Designing an antibody Fv against nucleoid-associated protein KTR9_0362

The target is nucleoid-associated protein KTR9_0362 from Actinomycetes.

Target sequence: MAGLLAQAQQMQEKLLSAQNEIAATEVVGSAGNGLVTVTGNGTGEVTAVTIDPKVVDPDDVETLQDLLLGALADLSEKREQLASEKMGPLAGGLGGGLPGLGG

Starting Fv, numbered sequentially along each chain: VH: EVQLVQSGAEVKKPGESLKISCKGSGYRFNIERIGWVRQMPGKGLEWMGIINTKKDETRYSPSFQGQVTISADKSISTAYLQWSSLKASDTAMYYCARLLRLRGSYPFWGQGTLVTVSS VL: DIVMTQSPDSLAVSLGERATINCKSSQSLYDSDYNINLLAWYQQKPGQPPKLLIYWASTRASGVPDRFSGSGSGTDFTLTISSLQAEDVAVYYCQQGYSGPLTFGQGTKVEIK

This is the structural model for those sequences.
């Protein structure tokens, strides 16, 4: 009984540590070789956008839109990679689930 | 959605005139730089020319200079390609496309207008 | 005028295999102010208008599958289809956007072997 509780507490601490690490990590998505960048944390919050003035053109809004979509997609991909790297080892342990959670 | 809609297919005789159209539609669409591209049956893409309606400028490929007229009416978001006297060798598919200045390329194309010129 | 030359004129590739198309321009397409190469790739299927795949030599247009990639700079450019699919049977064109008149390569027909 006490041994199972200690194991559950250790697993919970590792999960919280991984989640906090993900949330604290800055991730940058980019497009057009850096002409547009989008910065966020590992939980998906977007905190900054940079746009090179050279791609701000009222006669070609579509290219800026495409670069923004690309930067956001790149951010999302890098965020998924971060989560996989931090949660992958824990998911292997969690493959049996937390005691009592079933799964 | 940004669209370029071209006028319908044409069957003409040599010597007749023709004006085909390319109408832009969609949220915040503009026709500032519309190019025309010919594709002869079974052949590649040939750049004919481009109109820049903001600068009121038209440029032609040397092969098409004096052979066609490119024009536009901004009030109805429409570009035109015009022949004063068609030849049998003008039989082809004609595309309009919108140039994006920063890309130097054509991400938006009309569906094409087939022009057939025969006796 | 900038002359665009593609090679090969046609190629046959087995499903799932790599297809490689080359494009050479008669002068450099590099714009130092933007640090980009003004080279585009298009796909055209029978009875359809061309579809933009790649711009700035290596930037995929929105909605284009990851198997399409562009590379190269200056005067030498490559379109690669990493794993050919049945729907990729088409004619492919390069196009320079550096200087008017904007010109196309002669096209490369890609077929299933």
């Amino acid at each position: 009984m006490a041994g199972l509780l200690a194991q559950a507490q250790q697993m919970q601490e590792k999960l919280l540590s991984a989640q906090n690490e993900i949330a604290a990590t800055e991730v940058v998505g980019s497009a057009g070789n850096g002409l547009v960048t989008v910065t966020g944390n590992g939980t998906g919050e977007v905190t900054a956008v940079t746009i090179d003035p050279k791609v701000v053109d009222p006669d070609d809004v579509e290219t800026l839109q495409d670069l923004l979509l690309g930067a956001l997609a790149d951010l999302s991909e890098k965020r998924e990679q971060l989560a996989s790297e931090k949660m992958g080892p824990l998911a292997g342990g969690l493959g049996g689930g937390l005691p009592g959670l079933g799964g | 959605e940004v669209q370029l809609v071209q006028s319908g297919a044409e069957v003409k005789k040599p010597g007749e005139s023709l004006k085909i159209s390319c109408k832009g539609s969609g949220y915040r669409f503009n026709i500032e730089r519309i190019g025309w591209v010919r594709q002869m049956p079974g052949k590649g893409l040939e750049w004919m020319g481009i109109i820049n309606t903001k600068k009121d400028e038209t440029r032609y490929s040397p092969s098409f200079q004096g052979q066609v007229t490119i024009s536009a009416d901004k009030s109805i978001s429409t570009a035109y390609l015009q022949w004063s006297s068609l030849k049998a060798s003008d039989t082809a598919m004609y595309y309009c496309a919108r140039l994006l200045r920063l890309r130097g390329s054509y991400p938006f194309w009309g569906q094409g207008t087939l022009v057939t010129v025969s006796s | 005028d900038i002359v665009m030359t593609q090679s090969p004129d046609s190629l046959a590739v087995s499903l799932g295999e790599r297809a490689t198309i080359n494009c050479k321009s008669s002068q450099s397409l590099y714009d130092s102010d933007y640090n980009i190469n003004l080279l585009a790739w298009y796909q055209q299927k029978p009875g359809q208008p061309p579809k933009l795949l790649i711009y700035w030599a290596s930037t995929r247009a929105s909605g284009v599958p990851d198997r399409f990639s562009g590379s190269g700079s200056g005067t030498d450019f490559t379109l690669t289809i990493s794993s050919l699919q049945a729907e990729d049977v088409a004619v492919y064109y390069c196009q320079q956007g550096y200087s008017g008149p904007l010109t196309f390569g002669q096209g490369t027909k890609v077929e299933i072997k």

All structures and binding changes here are computed predictions, not measurements.

Does VH p.Glu32Lys/p.Arg101Leu reduce affinity for the target? Yes, predicted affinity falls, so the starting design remains our reference. VH Glu32 has no stable contact to lose, but Arg101 in CDR-H3 forms a salt bridge with the target's Asp57 and a backbone hydrogen bond to Asp60. Leucine cannot pair with an acid, which may matter, though the variant cannot be placed reliably.

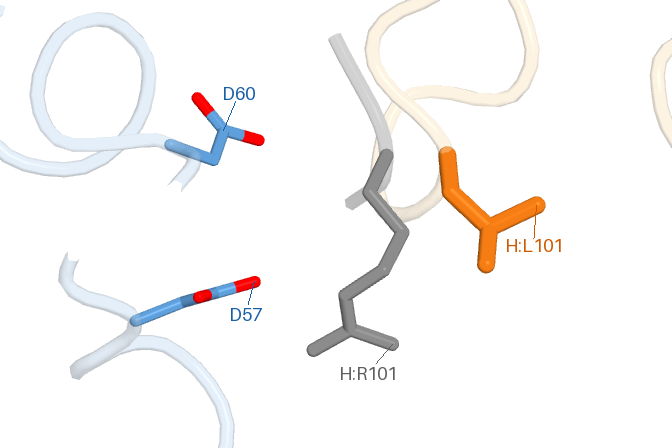
VH p.Arg101Leu beside target Asp57 and Asp60, with the old side chain gray, the new one orange and target residues blue. Here and below, any dashes link polar atoms that lie close in one sampled model; the description keeps to bonds found in a majority of the models.

Does VH p.Leu100His/p.Arg103Lys give the target a stronger partner? No, a weaker one is predicted. In the reference, CDR-H3 Leu100 rests against target Asp60 and Glu62, while Arg103 hydrogen-bonds to Thr63 and lies along Asp66. The variant's position is uncertain, so we cannot tell which edit hurts.

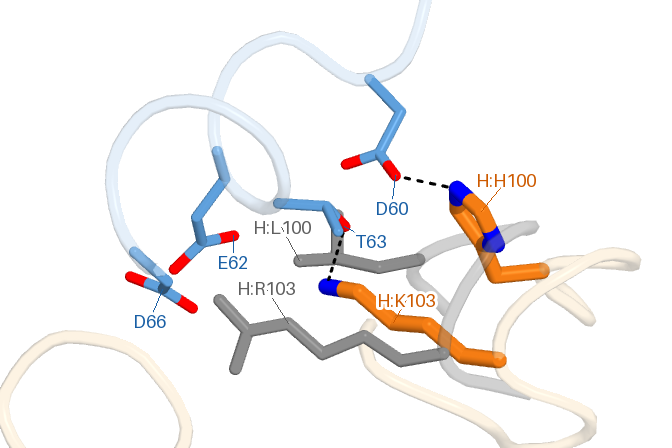
VH p.Leu100His/p.Arg103Lys with target Asp60, Glu62, Thr63 and Asp66.

Is VH p.Arg28Leu/p.Leu102Phe predicted to improve on the reference? No, it is a setback. VH Arg28 only brushes target Val61, whereas Leu102 nestles among target Val55, Asp57, Asp60 and Thr63. A ring may be too bulky there, but no dependable model of the complex emerges to show it.

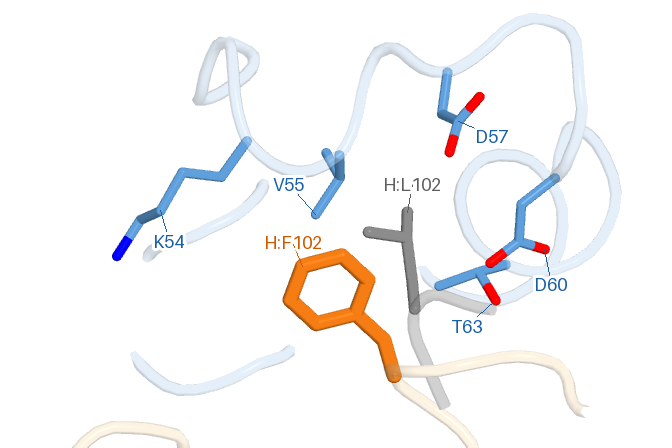
VH p.Leu102Phe with target Lys54, Val55, Asp57, Asp60 and Thr63.

Is VH p.Leu102Ile/VL p.Tyr34Ile a poorer binder? No, it is predicted to be equivalent, and the reference stays. VH Ile102 keeps leucine's contacts, and VL Ile34 in CDR-L1 touches target Leu35 as well as Lys54. However, VL Tyr55 and Ser62 lose their hydrogen bonds to target Asp66, perhaps canceling any gain.

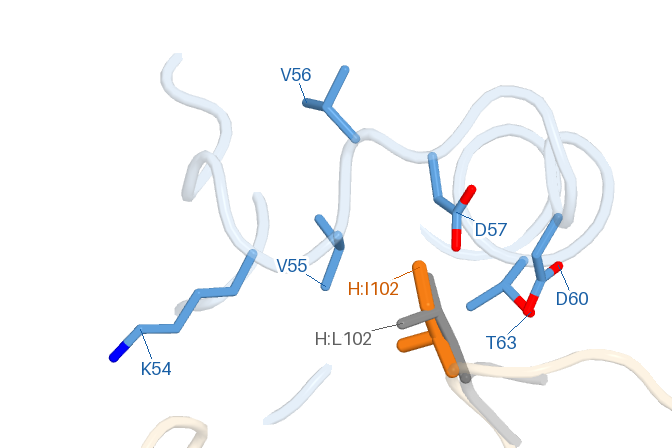
VH p.Leu102Ile with target Lys54, Val55, Val56, Asp57, Asp60 and Thr63.

Should we worry that VH p.Glu32Leu/VL p.Ala61Arg might wreck binding? No, predicted binding improves, and this becomes the reference. VH Leu32 in CDR-H1 leans on target Asp59, where glutamate made no lasting contact, and removing a negative charge plausibly suits this acidic loop. VL Arg61, like alanine, only grazes target Asp66. VL Ser62 gains contact with target Leu69, while VH Arg101 loses its backbone bond to Asp60.

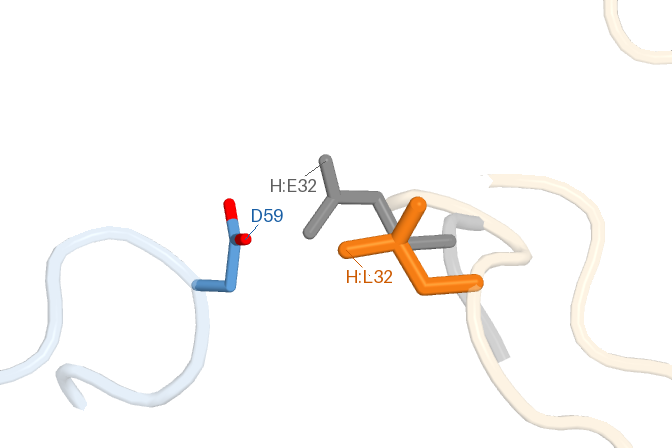
VH p.Glu32Leu beside target Asp59.

Suppose we introduce VL p.Ser58Arg/p.Arg61Lys: what happens to binding? Little change is predicted, so we keep the reference. Both sit in CDR-L2, at the interface's edge. Position 58 loses a faint touch on target Asn33, and Lys61 preserves the positive charge near target Asp66.

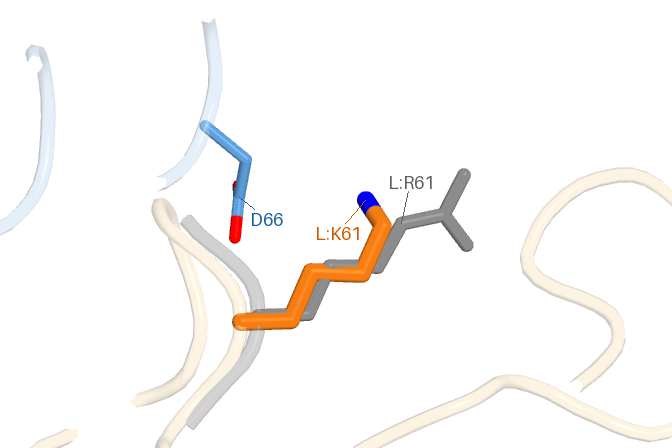
VL p.Arg61Lys beside target Asp66.

Does VH p.Arg103Leu/VL p.Arg61Ser reduce affinity? Yes, predicted affinity decreases. Leucine cannot make VH Arg103's hydrogen bonds to target Thr63 and the Glu62 backbone, and serine removes the charge near target Asp66. With no trustworthy placement of the variant, either edit could be responsible.

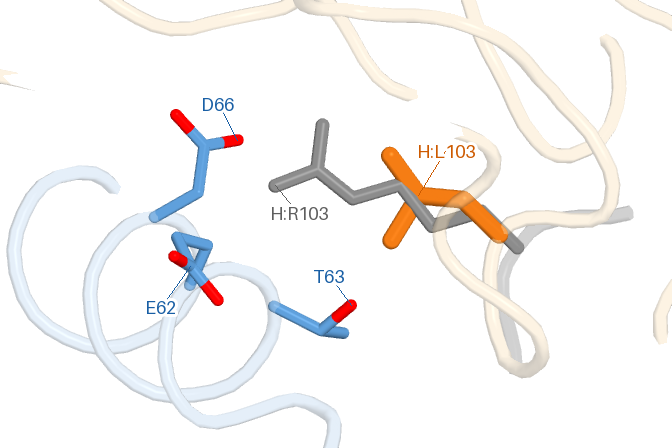
VH p.Arg103Leu with target Glu62, Thr63 and Asp66.

Does VH p.Arg101Lys/p.Arg103Met give the target a stronger partner? Yes, a far stronger one in the prediction, and it is our new reference. VH Arg101 had been left merely skimming target Asp60; Lys101 restores the backbone bond there and the salt bridge to Asp57. Met103 gives up arginine's hydrogen bonds yet still lies against target Thr63 and Asp66, so those bonds appear dispensable. VL Tyr55 also reaches target Leu67. The two edits share the credit.

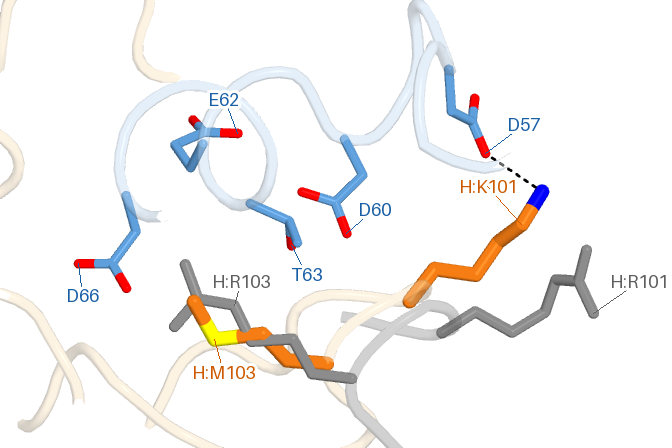
VH p.Arg101Lys/p.Arg103Met with target Asp57, Asp60, Glu62, Thr63 and Asp66.

Is VH p.Leu102Ile/VL p.Arg61Leu predicted to be an improvement? No, it is a large step backward, with no reliable binding arrangement. VH Ile102 kept leucine's contacts earlier, so suspicion falls on losing VL Arg61's charge near target Asp66. Still, isoleucine might fit the edited CDR-H3 less well.

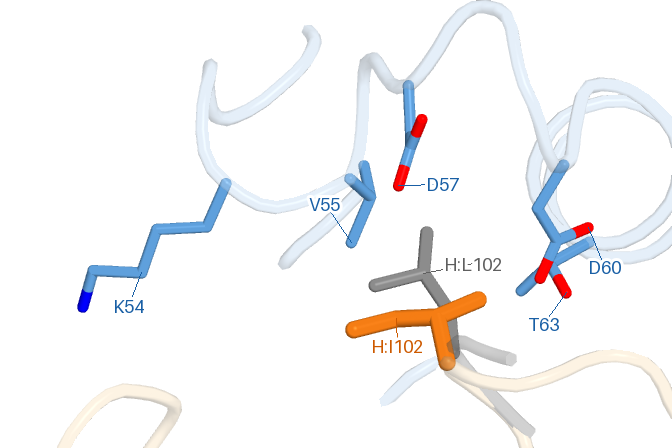
VH p.Leu102Ile, laid onto the earlier design's pose, with target Lys54, Val55, Asp57, Asp60 and Thr63.

Is VH p.Gly104Lys/VL p.Ile36Phe a poorer binder? No, it is predicted to be better, and we carry both edits forward. VL Phe36 in CDR-L1 reaches target Leu35, a hydrophobic partner that isoleucine did not hold. VH Lys104, like glycine, makes no steady contact, though its charge may suit the acidic surface. VH Lys101 settles against target Asp57, while VL Tyr55 lets go of Leu67 and VL Trp56 of Gly32.

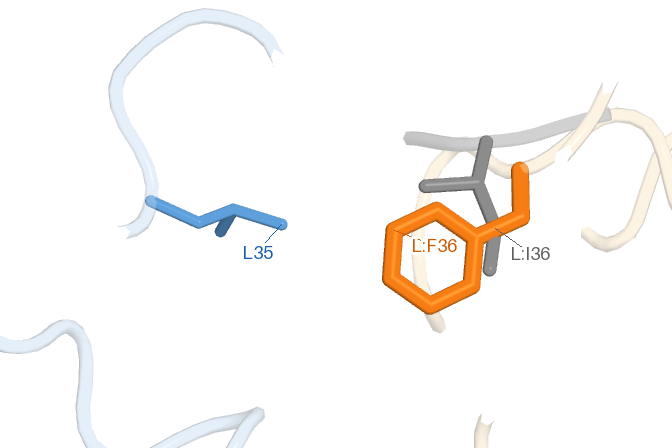
VL p.Ile36Phe beside target Leu35.

Should we fear for binding with VL p.Tyr34Asp/p.Tyr55Asn? Yes, it is predicted to worsen sharply. VL Asp34 trades tyrosine's contact with target Lys54 for a salt bridge, and VL Arg61 gains one with Asp66. But framework Tyr55 both hydrogen-bonded to and lay against target Asp66, and the shorter asparagine does neither. VH Lys101, VH Leu102 and VL Trp56 also shed contacts, suggesting a wider loosening.

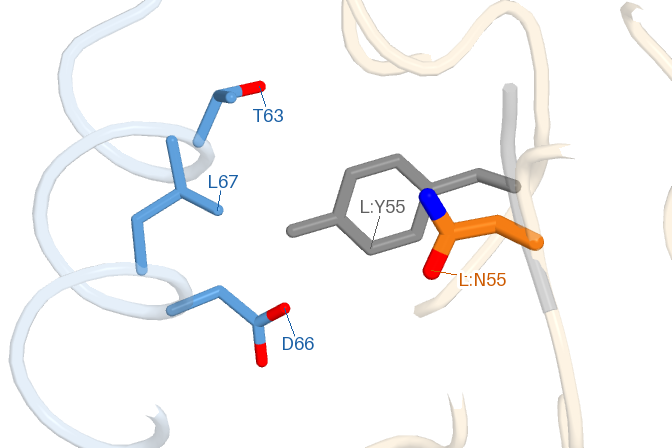
VL p.Tyr55Asn with target Thr63, Asp66 and Leu67.

What if we introduce VL p.Tyr34Arg/p.Tyr55Arg instead? Predicted binding again weakens greatly. VL Arg34 hydrogen-bonds to target Lys54 and pairs with Asp57, and Arg55 forms a salt bridge with Asp66. Yet the tyrosine ring no longer covers that aspartate, and VH Met103 slips off it too. Charge pairing seems a poor substitute for the close fit.

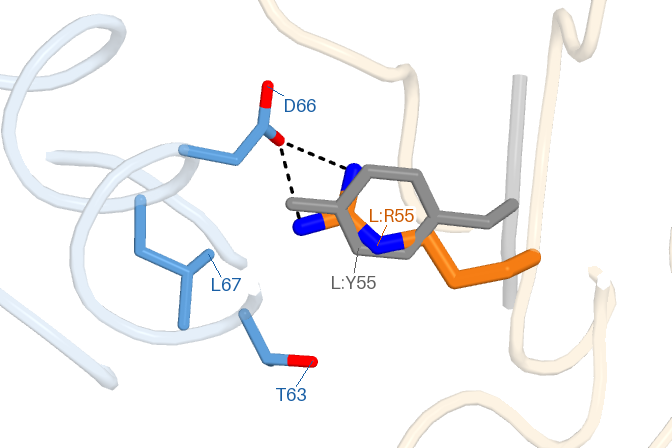
VL p.Tyr55Arg with target Thr63, Asp66 and Leu67.

Does VH p.Arg33Lys/VL p.Ser62Arg reduce affinity? Yes, the predicted affinity drops. VL Arg62 retains the backbone bond to target Asp66 and the contact with Leu69, but loses serine's additional hydrogen bond to Asp66. A new salt bridge from VL Arg61 to that aspartate apparently fails to compensate. VH position 33 has no steady contact either way, though an indirect effect is possible.

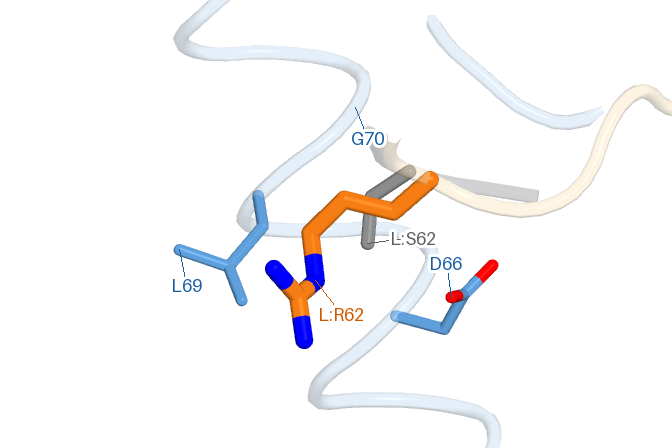
VL p.Ser62Arg with target Asp66, Leu69 and Gly70.

Does VH p.Arg33Pro/p.Leu102Tyr make a stronger partner? No, a much weaker one is predicted. VH Tyr102 hydrogen-bonds to target Asp57 but abandons leucine's hydrophobic contact with Val55, and VH Lys101 no longer rests on Asp57. VL Phe36 picks up target Gly32. The ring may crowd the site, or proline, itself without a stable contact, may distort CDR-H1.

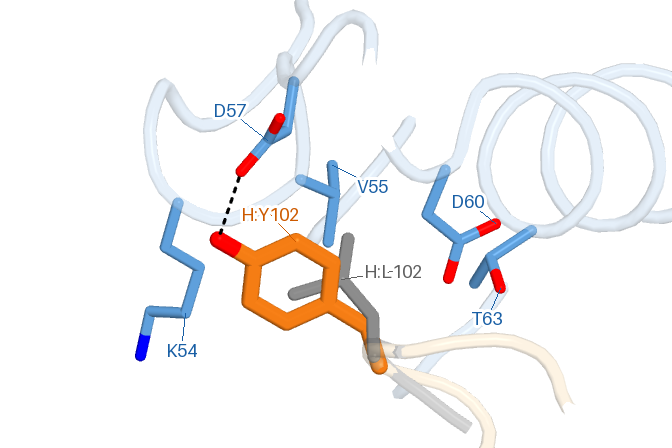
VH p.Leu102Tyr with target Lys54, Val55, Asp57, Asp60 and Thr63.

Is VL p.Tyr34Phe/p.Phe36Met predicted to improve on the reference? No, they are roughly equal, and the reference stands. VL Phe34 still meets target Lys54, and Met36 still meets Leu35. Tyrosine's hydroxyl seems unnecessary, and a flexible hydrophobic chain apparently serves as well as the ring at 36.

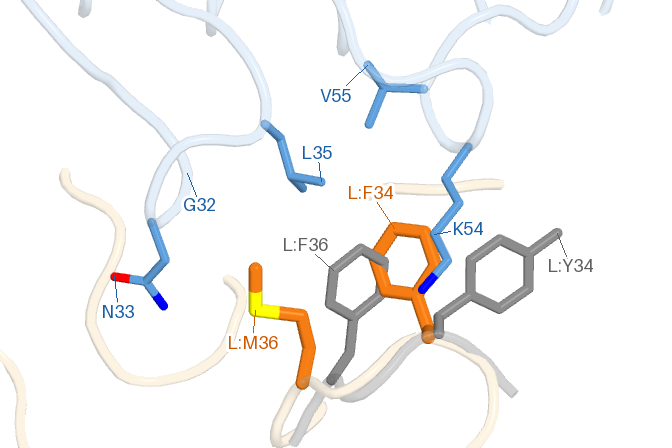
VL p.Tyr34Phe/p.Phe36Met with target Gly32, Asn33, Leu35, Lys54 and Val55.

Is VH p.Phe108Tyr/VL p.Tyr34Glu a poorer binder? No, an equivalent one is predicted, and neither edit is kept. VH Tyr108 in CDR-H3 preserves the ring against target Glu62, while VL Glu34 exchanges its contact with target Lys54 for a backbone hydrogen bond. This tolerance at 34 points toward VL Tyr55 as the likelier cause of those two earlier steep declines.

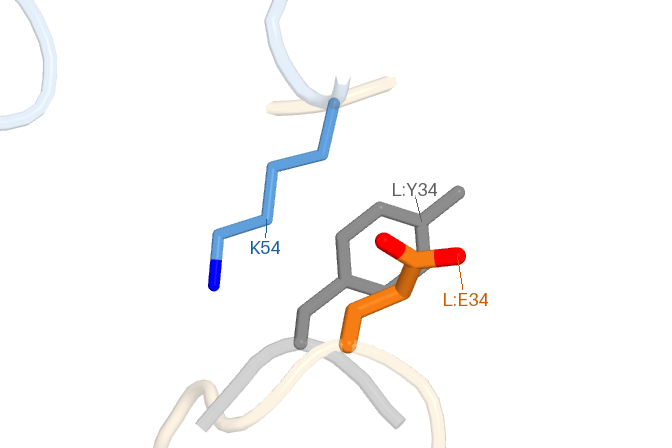
VL p.Tyr34Glu beside target Lys54.

Should we worry about VH p.Met103Gln/VL p.Asp33Ser? No, predicted binding holds steady, and the reference is unchanged. VH Gln103 gains a hydrogen bond to target Thr63 but loses contact with Asp66, seemingly an even trade. VL Asp33 had only a glancing touch on target Lys54 for serine to give up.

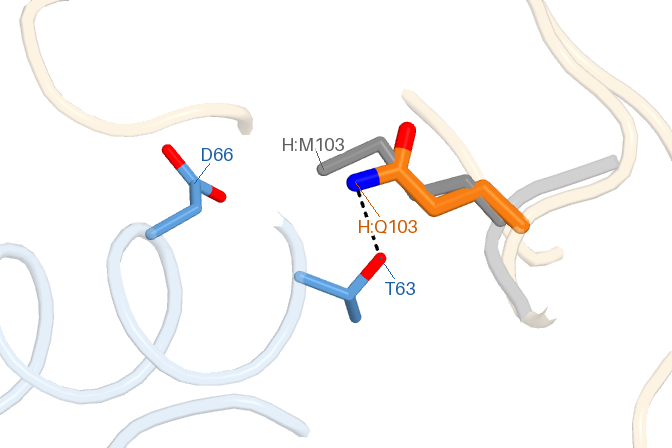
VH p.Met103Gln with target Thr63 and Asp66.

Which design comes out best? It carries VH p.Glu32Leu/p.Arg101Lys/p.Arg103Met/p.Gly104Lys and VL p.Ile36Phe/p.Ala61Arg, and is predicted to bind far better than the start, with a confidently modelled interface.

Final design: VH: EVQLVQSGAEVKKPGESLKISCKGSGYRFNILRIGWVRQMPGKGLEWMGIINTKKDETRYSPSFQGQVTISADKSISTAYLQWSSLKASDTAMYYCARLLKLMKSYPFWGQGTLVTVSS VL: DIVMTQSPDSLAVSLGERATINCKSSQSLYDSDYNFNLLAWYQQKPGQPPKLLIYWASTRRSGVPDRFSGSGSGTDFTLTISSLQAEDVAVYYCQQGYSGPLTFGQGTKVEIK

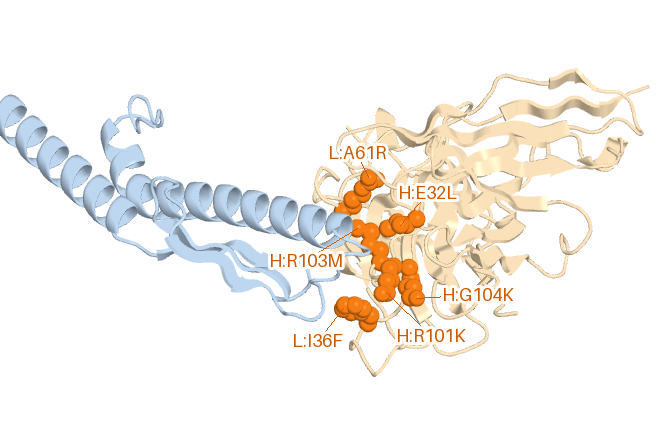
The whole final complex, target pale blue and binder pale orange, with side chains that differ from the start as orange spheres.

So what does this target want? Remembering that edits always came in pairs, the predictions favor positive charges facing its acidic stretch: VH Lys101 at Asp57 and Asp59, VH Lys54 at Asp59, and VH Arg98 at Glu62. They also favor close nonpolar contact, from VH Leu32 on target Asp59, VH Leu100 and an aromatic 108 on Glu62, and VH Leu102 against Val55, its backbone bonded to Asp60. VH 103 suits an unbranched, neutral methionine or glutamine at target Thr63.

On VL, they favor Tyr55 and Ser62 holding target Asp66, with arginine or lysine nearby at 61. Trp56 covers target Leu35, Thr63 and Leu67, and phenylalanine or methionine at 36 adds to the hold on Leu35, while position 34 is forgiving. They caution against rings at VH 102, leucine at VH 101 or 103, changing VH Arg33, and replacing VL Tyr55 or Ser62, even when a new salt bridge comes in return.